Designing an antibody Fv against a Pseudodesulfovibrio STAS/SEC14 domain protein

The starting design is an antibody Fv whose heavy chain (HC) lies across a helix and a strand of the target, a STAS/SEC14 domain-containing protein from Pseudodesulfovibrio. Its light chain (LC) meets the end of that helix. All structures here are predictions, and changes in binding are judged by calculation rather than by experiment.

Target sequence: MPIRYHSEVEGDHLHVVIAGSLCSVEEMICYIDRIHDDLVLAGLCRVLADETNCHVHMNFDALKHALDQIHEPEELLVAGRKSAVVSSGINHVLSRHMLDPIGPIKVFTDEEAARRWLAEV

Starting design: VH: EVQLQQSGPELVKPGASVKVSCKASGYTFTDYYIYWVKQNHGESLEWIAYIFTGDENIFYNQKFQGKATVTLDKSSSTAFMHLNSLTSEDSAVYYCARVKRGDYFWGQGTLVTVSA VL: QAVVTQESALTTSPGETVTLTCRSSTGAVKESHGANWVQEKPDHLFSGLIGVTSKRFPGVPARFSGSLTGDKAVLTITGAQTEDEAIYFCALGFNGNTVFGGGTKLTVL

Co-folded model of the target and the binder:
């Protein structure tokens, strides 16, 4: 089951919904590159990524190596850059552990909390 | 060689609909966005919509929601834009462009003229 | 709604440096606006030049450069050539809405 990606502009942020099974480093890199392209094309620097229906089928070491290969475009290294990730269950624990050392990213289990944080200056 | 070949000019009456086509060749169609732009007679440009052709995720300019509909035929590497309920304000040249990371390649344009 | 403003026309000579500007009605142009520069030559021949403020697209001559200066996005042509005579559009992104300027007609005499 390949992952399915949908995004739309909601005010001053990109709203992304990811669903399905994330089984490879290549898929993860493609999905994150896709978010970056959409942000640049839309002229946005904030994203709300809903991963609550996404299953991660990779071990922690593979995930960490994938994230180490991901590079923020220079276009997105600006004040106000934020990524709020909404996840659930075991995926939430893994996402928080992996994303904690990455820049302006924060992981939530509650979409409303994520939206409040994303709106802060 | 990259090409975007658009359908020919359209002369139509108010209230009609048109379908503009944009056939891509020379590259992997599903790897790029297709962007639709309107050029008004005053040479101003106005974006209509863009779509990532791989998964068909579409973004519309709110001004064109209900007016324009973008579709794809992946098997023929062709994008389409439908304009409905045409008025004289819709008379313009319409362009498609292939886009990735702000790298644009433009079609030749399609003139749409709405005249009573 | 945001308005993007460019000079309507500029004249330069071969070999001269010319600067085209792009202003926003909402205030200073910033990196987050993702300024794009597009060249239109006769018969609606559009070519992308610069994306995301300063990134030259593949095949674009080195004489074209983009930057932010003061409150505006700027396209600089260093050593203008006669084939650079064209209309130049800038585009800025505002919360997912791309707004084009009216275009600058550059004449090279």
């Amino acid at each position: 089951m390949p992952i399915r990606y949908h995004s739309e502009v909601e005010g001053d942020h990109l709203h992304v919904v990811i669903a399905g099974s994330l089984c490879s480093v290549e898929e993860m890199i493609c999905y994150i590159d896709r978010i970056h392209d959409d942000l640049v094309l839309a002229g946005l620097c904030r994203v709300l990524a809903d991963e609550t229906n996404c299953h991660v089928h990779m071990n922690f070491d593979a995930l960490k190596h994938a994230l180490d290969q991901i590079h923020e475009p220079e276009e997105l290294l600006v004040a106000g850059r934020k990524s709020a990730v909404v996840s659930s269950g075991i995926n939430h624990v893994l996402s928080r552990h992996m994303l904690d050392p990455i820049g302006p990213i924060k992981v939530f289990t509650d979409e409303e909390a994520a939206r409040r944080w994303l709106a802060e200056v | 060689e990259v090409q975007l070949q658009q359908s020919g000019p359209e002369l139509v009456k108010p209230g009609a609909s048109v379908k503009v086509s944009c056939k891509a060749s020379g590259y992997t169609f599903t790897d790029y966005y297709i962007y639709w732009v309107k050029q008004n007679h005053g040479e101003s440009l106005e974006w209509i919509a863009y779509i990532f052709t791989g998964d068909e995720n579409i973004f519309y300019n709110q001004k064109f929601q209900g007016k324009a509909t973008v579709t794809l035929d992946k098997s023929s590497s062709t994008a389409f834009m439908h304009l409905n309920s045409l008025t004289s304000e819709d008379s313009a040249v319409y362009y498609c462009a292939r886009v990735k990371r702000g790298d644009y390649f433009w079609g030749q344009g399609t003139l749409v003229t709405v005249s009573a | 709604q945001a308005v993007v403003t460019q000079e309507s026309a500029l004249t330069t000579s071969p070999g001269e440096t010319v600067t085209l500007t792009c202003r926003s009605s909402t205030g200073a142009v910033k990196e987050s606006h993702g300024a794009n520069w597009v060249q239109e030559k006769p018969d609606h021949l559009f070519s992308g030049l610069i994306g995301v403020t300063s990134k030259r697209f593949p095949g674009v001559p080195a004489r074209f450069s983009g930057s932010l200066t003061g409150d505006k996005a700027v396209l600089t042509i260093t050593g203008a050539q006669t084939e650079d005579e064209a209309i130049y559009f800038c585009a800025l992104g505002f919360n997912g809405n791309t707004v084009f300027g009216g275009g600058t007609k550059l004449t090279v005499l």

Numbering is sequential along each chain, not by an antibody scheme. Binder residues carry HC or LC, and residues without a prefix belong to the target.

On the helix, HC Y33 hydrogen-bonds to R34 and D38 and rests against D37 and L41. HC Y50 also covers L41, while HC F52 lies against R34 and HC D55 forms a salt bridge with it. On the strand, HC N57 hydrogen-bonds to H6 and S7, and HC F59 spreads over S7, E8 and V9, reaching L14 and D38. LC G96 makes a backbone hydrogen bond with A42. Each variant is compared with the baseline, the best design up to that point.

1. What happens when LC S32T in CDR-L1 is combined with LC N95Y in CDR-L3? Predicted binding is reduced. LC S32 only grazes G43, and LC N95 sits lightly against the loops carrying G11, D12, G43 and L44. The variant cannot be placed on the target with confidence. Both side chains grow, so crowding is plausible, but neither mutation can be singled out.

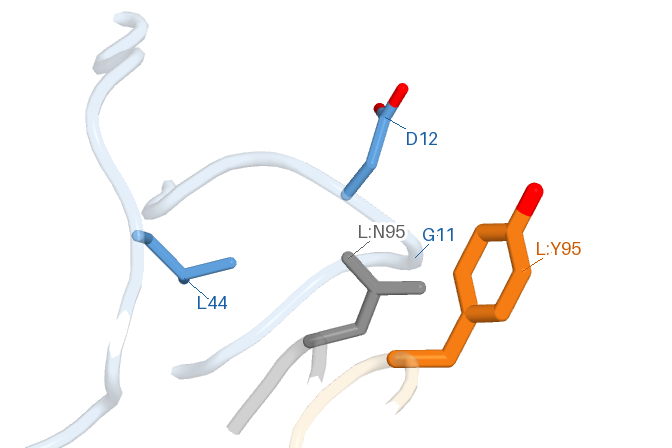
LC N95Y near target G11, D12 and L44, with the old side chain gray, the new one orange and the target's residues blue. Each close-up shows one of several predicted models, with close polar atoms joined by dashes; the text goes by what most predictions agree on, which may be fewer bonds.

2. How does CDR-H2 respond to HC D55S with HC N57G? The pair is strongly disfavored by the calculation, and no reliable pose emerges. Serine lacks the charge that pairs HC D55 with R34, and glycine has no side chain to replace the hydrogen bonds from HC N57 to H6 and S7. The loop probably needs at least one of these polar attachments.

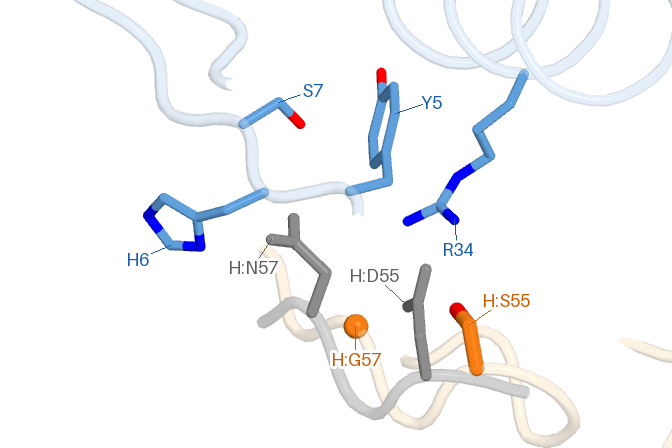
HC D55S and HC N57G laid onto the earlier design's pose, with target Y5, H6, S7 and R34.

3. What about LC S32E on its own? Predicted binding is improved, and this variant becomes the baseline. Where serine brushes only G43, the longer glutamate also reaches C45 and R81, though lightly. Its negative charge may suit the neighborhood of R81, but no salt bridge appears. Elsewhere, HC Y33 settles against R34 and LC T98 gains a hydrogen bond to the L41 backbone, so the benefit may be partly indirect.

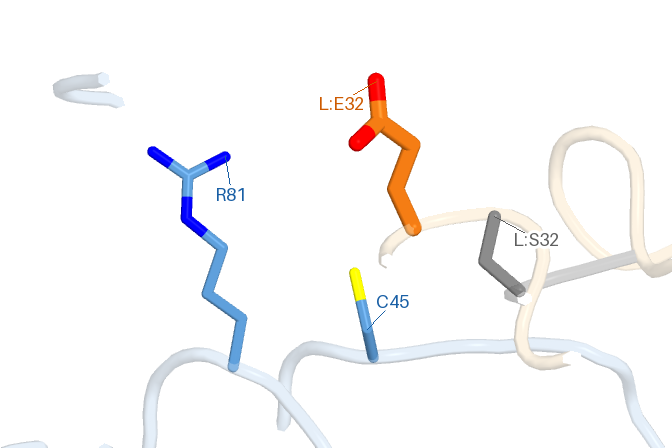
LC S32E with target C45 and R81.

4. What does LC G96L do at the tip of CDR-L3? It is predicted to be severely damaging. The baseline glycine lies close to V9, G11 and the stretch from A42 to L44, touching them only lightly, and with leucine the complex has no dependable pose. There may be no room for a side chain, or the loop may need a backbone shape that glycine adopts most easily.

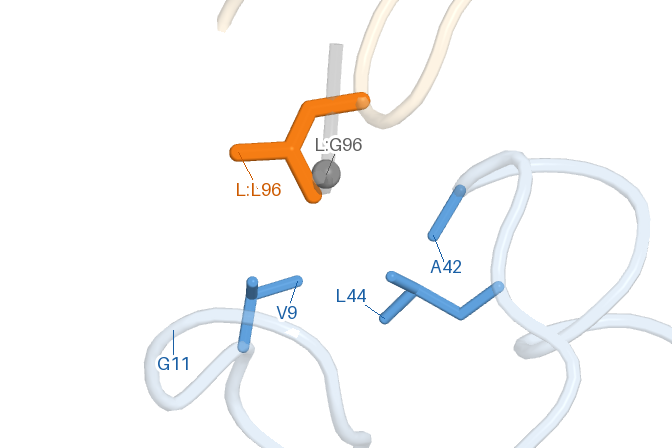
LC G96L with target V9, G11, A42 and L44.

5. How do HC Y50G and HC R101E fare together? The variant is far inferior by the score and finds no convincing placement. Glycine removes the ring that covers L41. Glutamate reverses the charge of HC R101, a CDR-H3 residue that forms a salt bridge with D33, and so presents an acid to an acidic helix face. Either change could be responsible.

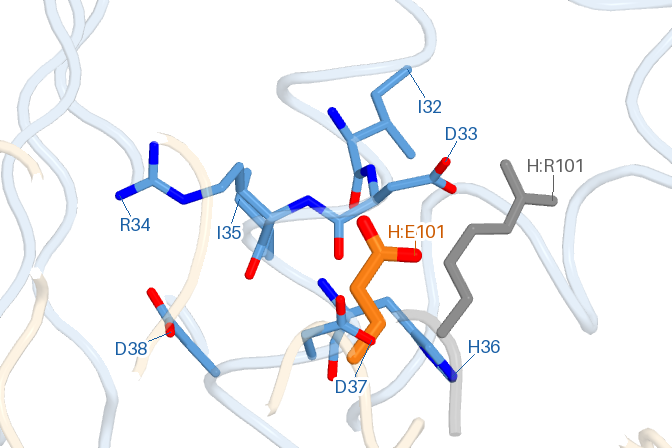
HC R101E laid onto the earlier design's pose, beside the target stretch from I32 to D38.

6. Does a polar residue, LC G96N, behave differently from leucine? No, predicted binding is again greatly reduced, with no trustworthy pose. Asparagine could in principle offer hydrogen bonds near A42, and it tolerates some of glycine's unusual backbone shapes. That it fares as poorly as leucine suggests a shortage of space more than a problem of polarity.

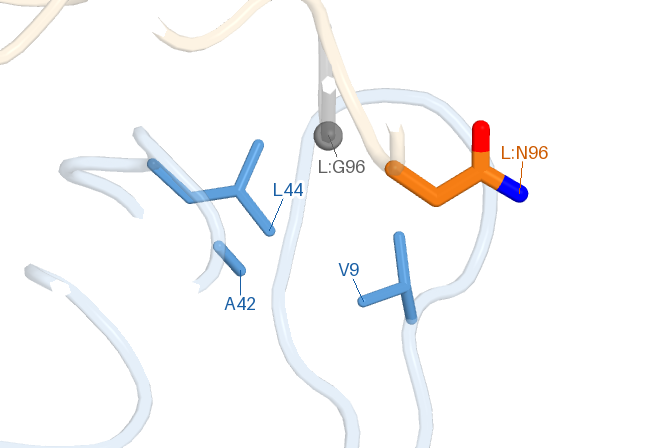
LC G96N with target V9, A42 and L44.

7. And if the glycine moves one place along, through LC G96F with LC N97G? The calculation heavily disfavors this too, and the pose is again uncertain. LC N97 makes only a glancing contact with A42 in the baseline. Any flexibility gained there does not make up for an aromatic ring at LC 96, which fits the idea of a tight space, although the two mutations are not separated.

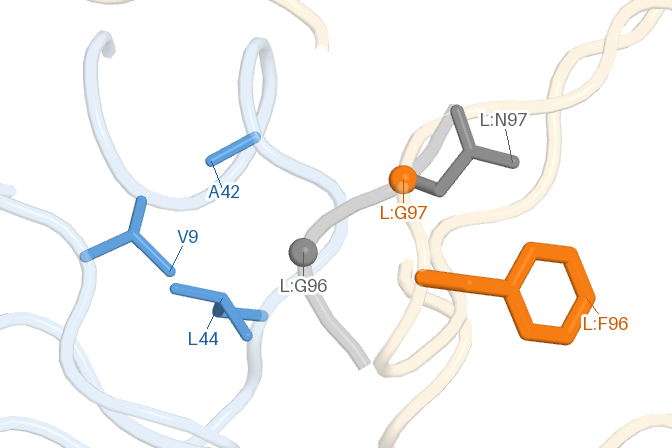
LC G96F and LC N97G laid onto the earlier design's pose, with target V9, A42 and L44.

8. What follows from HC N57H with LC G93P? The pair is predicted to be advantageous, and both mutations enter the baseline. Histidine keeps the hydrogen bond to the S7 backbone and leans on H6, giving up asparagine's other bonds to H6 and S7. Proline fits against A42 and G43, where glycine merely skims G43, and it may stiffen CDR-L3. HC K100 gains salt bridges to D33 and D37, and HC R101 gains one to D37. These outweigh, it seems, the lost contacts of HC Y33 with R34, HC F59 with V9 and LC T98 with L41.

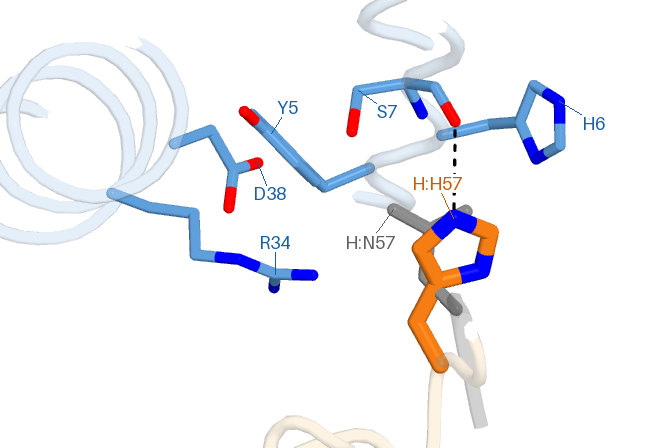
HC N57H with target Y5, H6, S7, R34 and D38.

9. Does it matter if CDR-L2 takes LC F57N? Yes, the variant is superior by the score and becomes the baseline. Neither phenylalanine nor asparagine touches the target consistently. The only contact gained is elsewhere, a hydrogen bond from HC Y33 to the D38 backbone, so the contacts do not really explain this result.

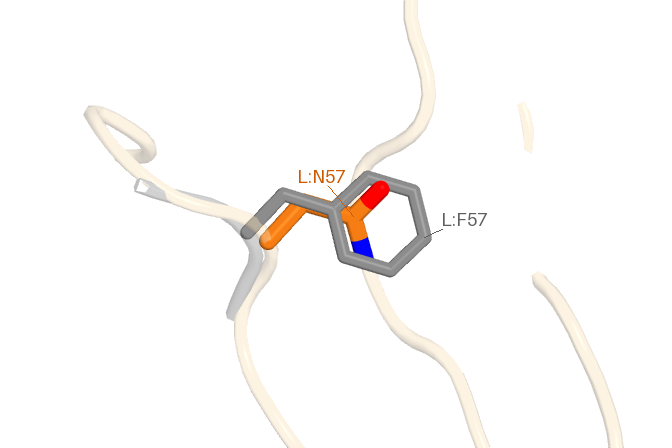
LC F57N, with no target residue close enough to be drawn.

10. What is the effect of HC Y50F with LC N95L? Predicted binding is sharply reduced. Phenylalanine still covers L41, as tyrosine does. In this baseline, however, LC N95 hydrogen-bonds to the G11 backbone, nestles against G11, D12 and L44, and makes a backbone hydrogen bond with A42. Leucine retains only the contact with D12, and LC P93 loses touch with A42. New contacts from HC H57 to S7 and HC F59 to D38 do not compensate. The asparagine looks the likelier loss, but the missing tyrosine hydroxyl may also count.

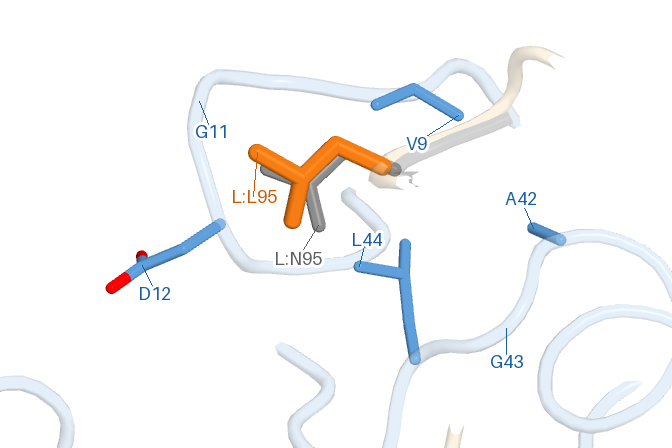
LC N95L with target V9, G11, D12, A42, G43 and L44.

11. How does the design take HC Y33I in CDR-H1? The mutation is predicted to be highly damaging, leaving no well-defined pose. Tyrosine does two jobs here, hydrogen-bonding to R34 and D38 while lying against D37 and L41. Isoleucine is hydrophobic but shorter and has no hydroxyl, so it probably cannot serve this mixed polar and nonpolar patch.

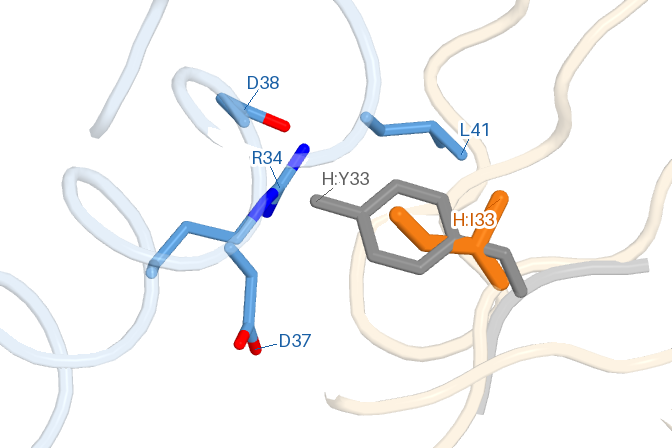
HC Y33I laid onto the earlier design's pose, with target R34, D37, D38 and L41.

12. What changes with LC P93L? The variant is inferior by the score, and by a wide margin. Leucine meets A42 and G43 just as proline does, but LC E32 loses its contact with C45, LC N95 its bond to the G11 backbone, and HC Y33 its bond to the D38 backbone. This suggests that proline's compact, rigid ring helps position the surrounding loops in a way that hydrophobic contact alone cannot.

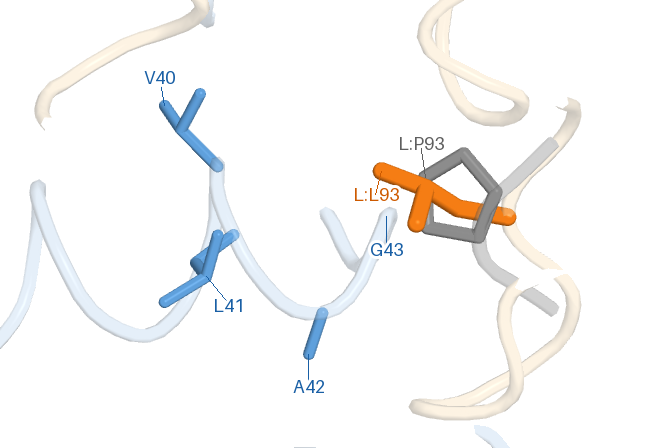
LC P93L with target V40, L41, A42 and G43.

13. Where does LC V52N in CDR-L2 leave the design? Predicted binding is essentially unchanged, and the baseline keeps valine. Both side chains rest against E75, and asparagine adds no hydrogen bond. LC E32 gains contact with G43 while HC Y33 loses its bond to the D38 backbone. The position seems to accept a modest side chain of either polarity.

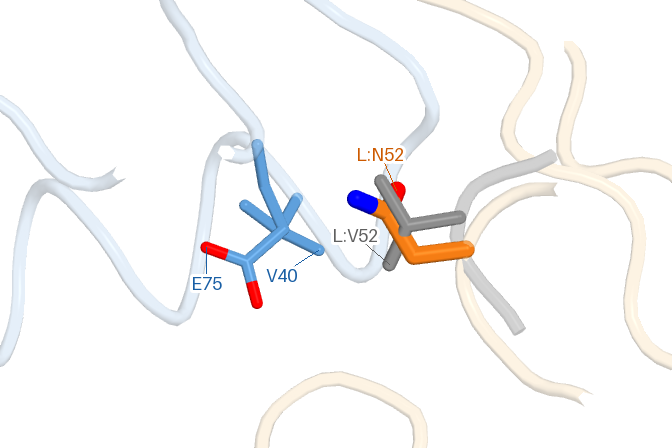
LC V52N with target V40 and E75.

14. What comes of two serines, LC E31S and LC T98S? The calculation disfavors them. LC E31 lies along V78 and hydrogen-bonds to the A79 backbone, whereas serine only just reaches V78. At LC 98, a faint contact with L41 disappears. LC N95 also loses its hold on G11 and its backbone bond with A42. Shortening these side chains appears to loosen the light chain's fit, though their separate shares are unknown.

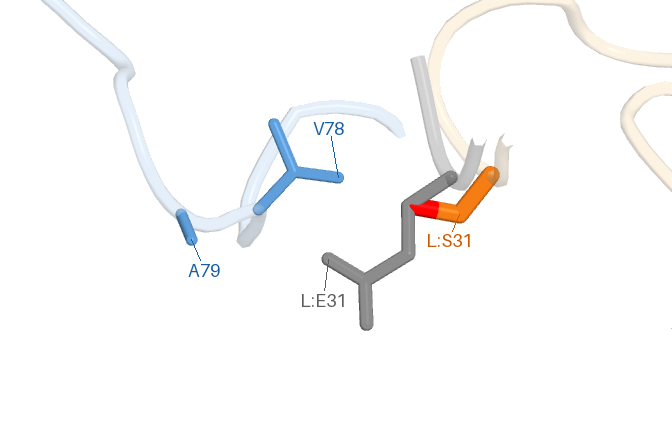
LC E31S with target V78 and A79.

15. Is HC F52L an even exchange? No, predicted binding is reduced. Leucine still lies against R34, so the contacts alone do not account for the difference. One possibility is that a flat aromatic ring suits arginine's positively charged, planar end better than a branched aliphatic group does.

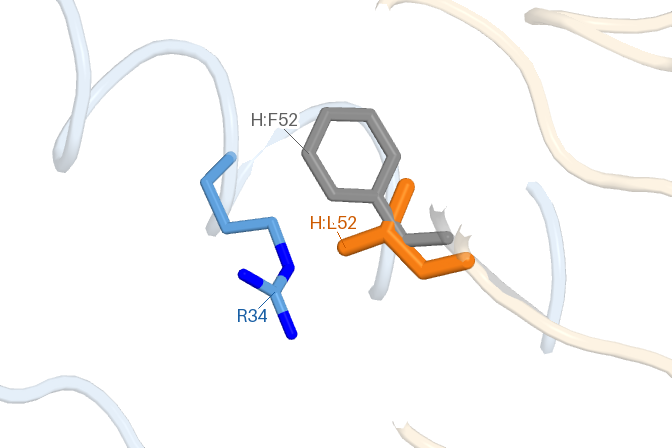
HC F52L with target R34.

16. What happens when HC H57N restores the original asparagine, alongside HC R101Y? The combination is favored by the calculation and becomes the baseline. Asparagine keeps the bond to the S7 backbone and regains one to H6. HC R101 has salt bridges to D33 and D37, a bond to the D33 backbone and a contact with P73. Tyrosine gives up the salt bridges but fits among H36, D37, V40, P73 and E75, hydrogen-bonding to E75 and, through its backbone, to D37. HC F59 gains contact with S7 and E8, and LC E32 with G43, while the LC K55 salt bridge to E75 and backbone-directed bonds from HC Y33 and LC N95 are lost. Filling the space between two helices plausibly outweighs these losses, but the credit belongs to the pair.

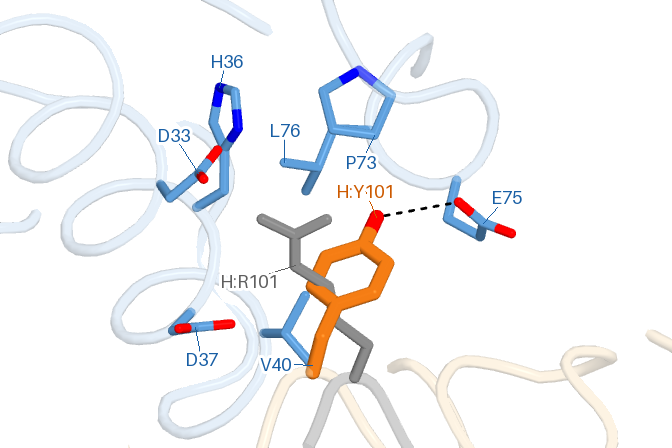
HC R101Y with target D33, H36, D37, V40, P73, E75 and L76.

17. How does HC F59L perform on the strand? It is inferior by the score. Phenylalanine covers S7 and E8, while leucine only brushes V9. Polar contacts shift elsewhere, with gains for HC N57, HC K100 and LC N95, but LC E31 loses its bond to A79 and LC E32 and LC N95 each lose a packing contact. A broad ring probably covers the strand better.

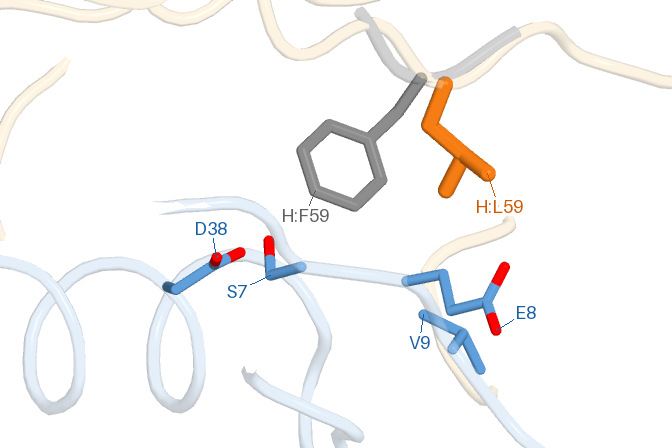
HC F59L with target S7, E8, V9 and D38.

The best design overall is variant 16, which differs from the start by HC R101Y, LC S32E, LC F57N and LC G93P. Its predicted binding is greatly improved over the start, and its interface is modelled with confidence.

Final design: VH: EVQLQQSGPELVKPGASVKVSCKASGYTFTDYYIYWVKQNHGESLEWIAYIFTGDENIFYNQKFQGKATVTLDKSSSTAFMHLNSLTSEDSAVYYCARVKYGDYFWGQGTLVTVSA VL: QAVVTQESALTTSPGETVTLTCRSSTGAVKEEHGANWVQEKPDHLFSGLIGVTSKRNPGVPARFSGSLTGDKAVLTITGAQTEDEAIYFCALPFNGNTVFGGGTKLTVL

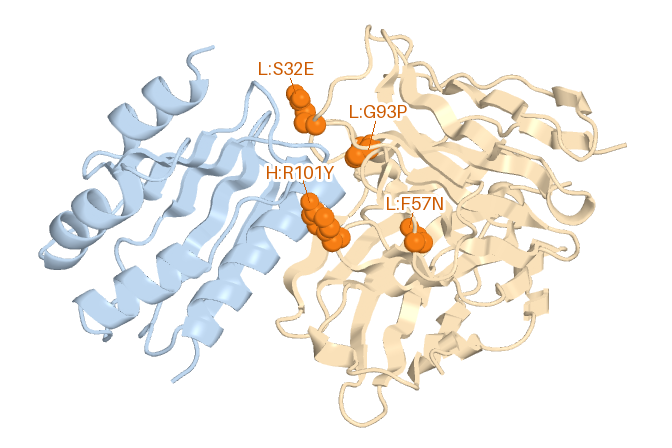
The whole final complex, with the target pale blue, the binder pale orange and the side chains that differ from the start as orange spheres.

So what does this target want from a binder? Along the helix from R34 to L41, the predictions favor aromatic residues backed by complementary charges: tyrosine at HC 33 for R34 and D38, phenylalanine at HC 52 over R34, and tyrosine at HC 101 reaching toward P73 and E75. The best design also keeps HC Y50 on L41, HC D55 paired with R34 and HC K100 paired with D37. On the strand, the predictions favor phenylalanine at HC 59 and a hydrogen-bonding residue at HC 57.

Around A42 and G43, they favor a closely fitted CDR-L3 with LC P93, LC N95 and LC G96, flanked by glutamates at LC 31 and LC 32. LC 52 appears more permissive, and asparagine is preferred to phenylalanine at LC 57 for reasons that remain unclear. The calculations argue against adding a side chain at LC 96, replacing LC P93 with leucine, or exchanging the aromatic rings at HC 33, HC 52 and HC 59 for aliphatic groups. With less certainty, since these changes come only in pairs, they also argue against stripping the polar side chains from CDR-H2, making LC 95 hydrophobic, or placing an acid at HC 101 opposite D33 and D37.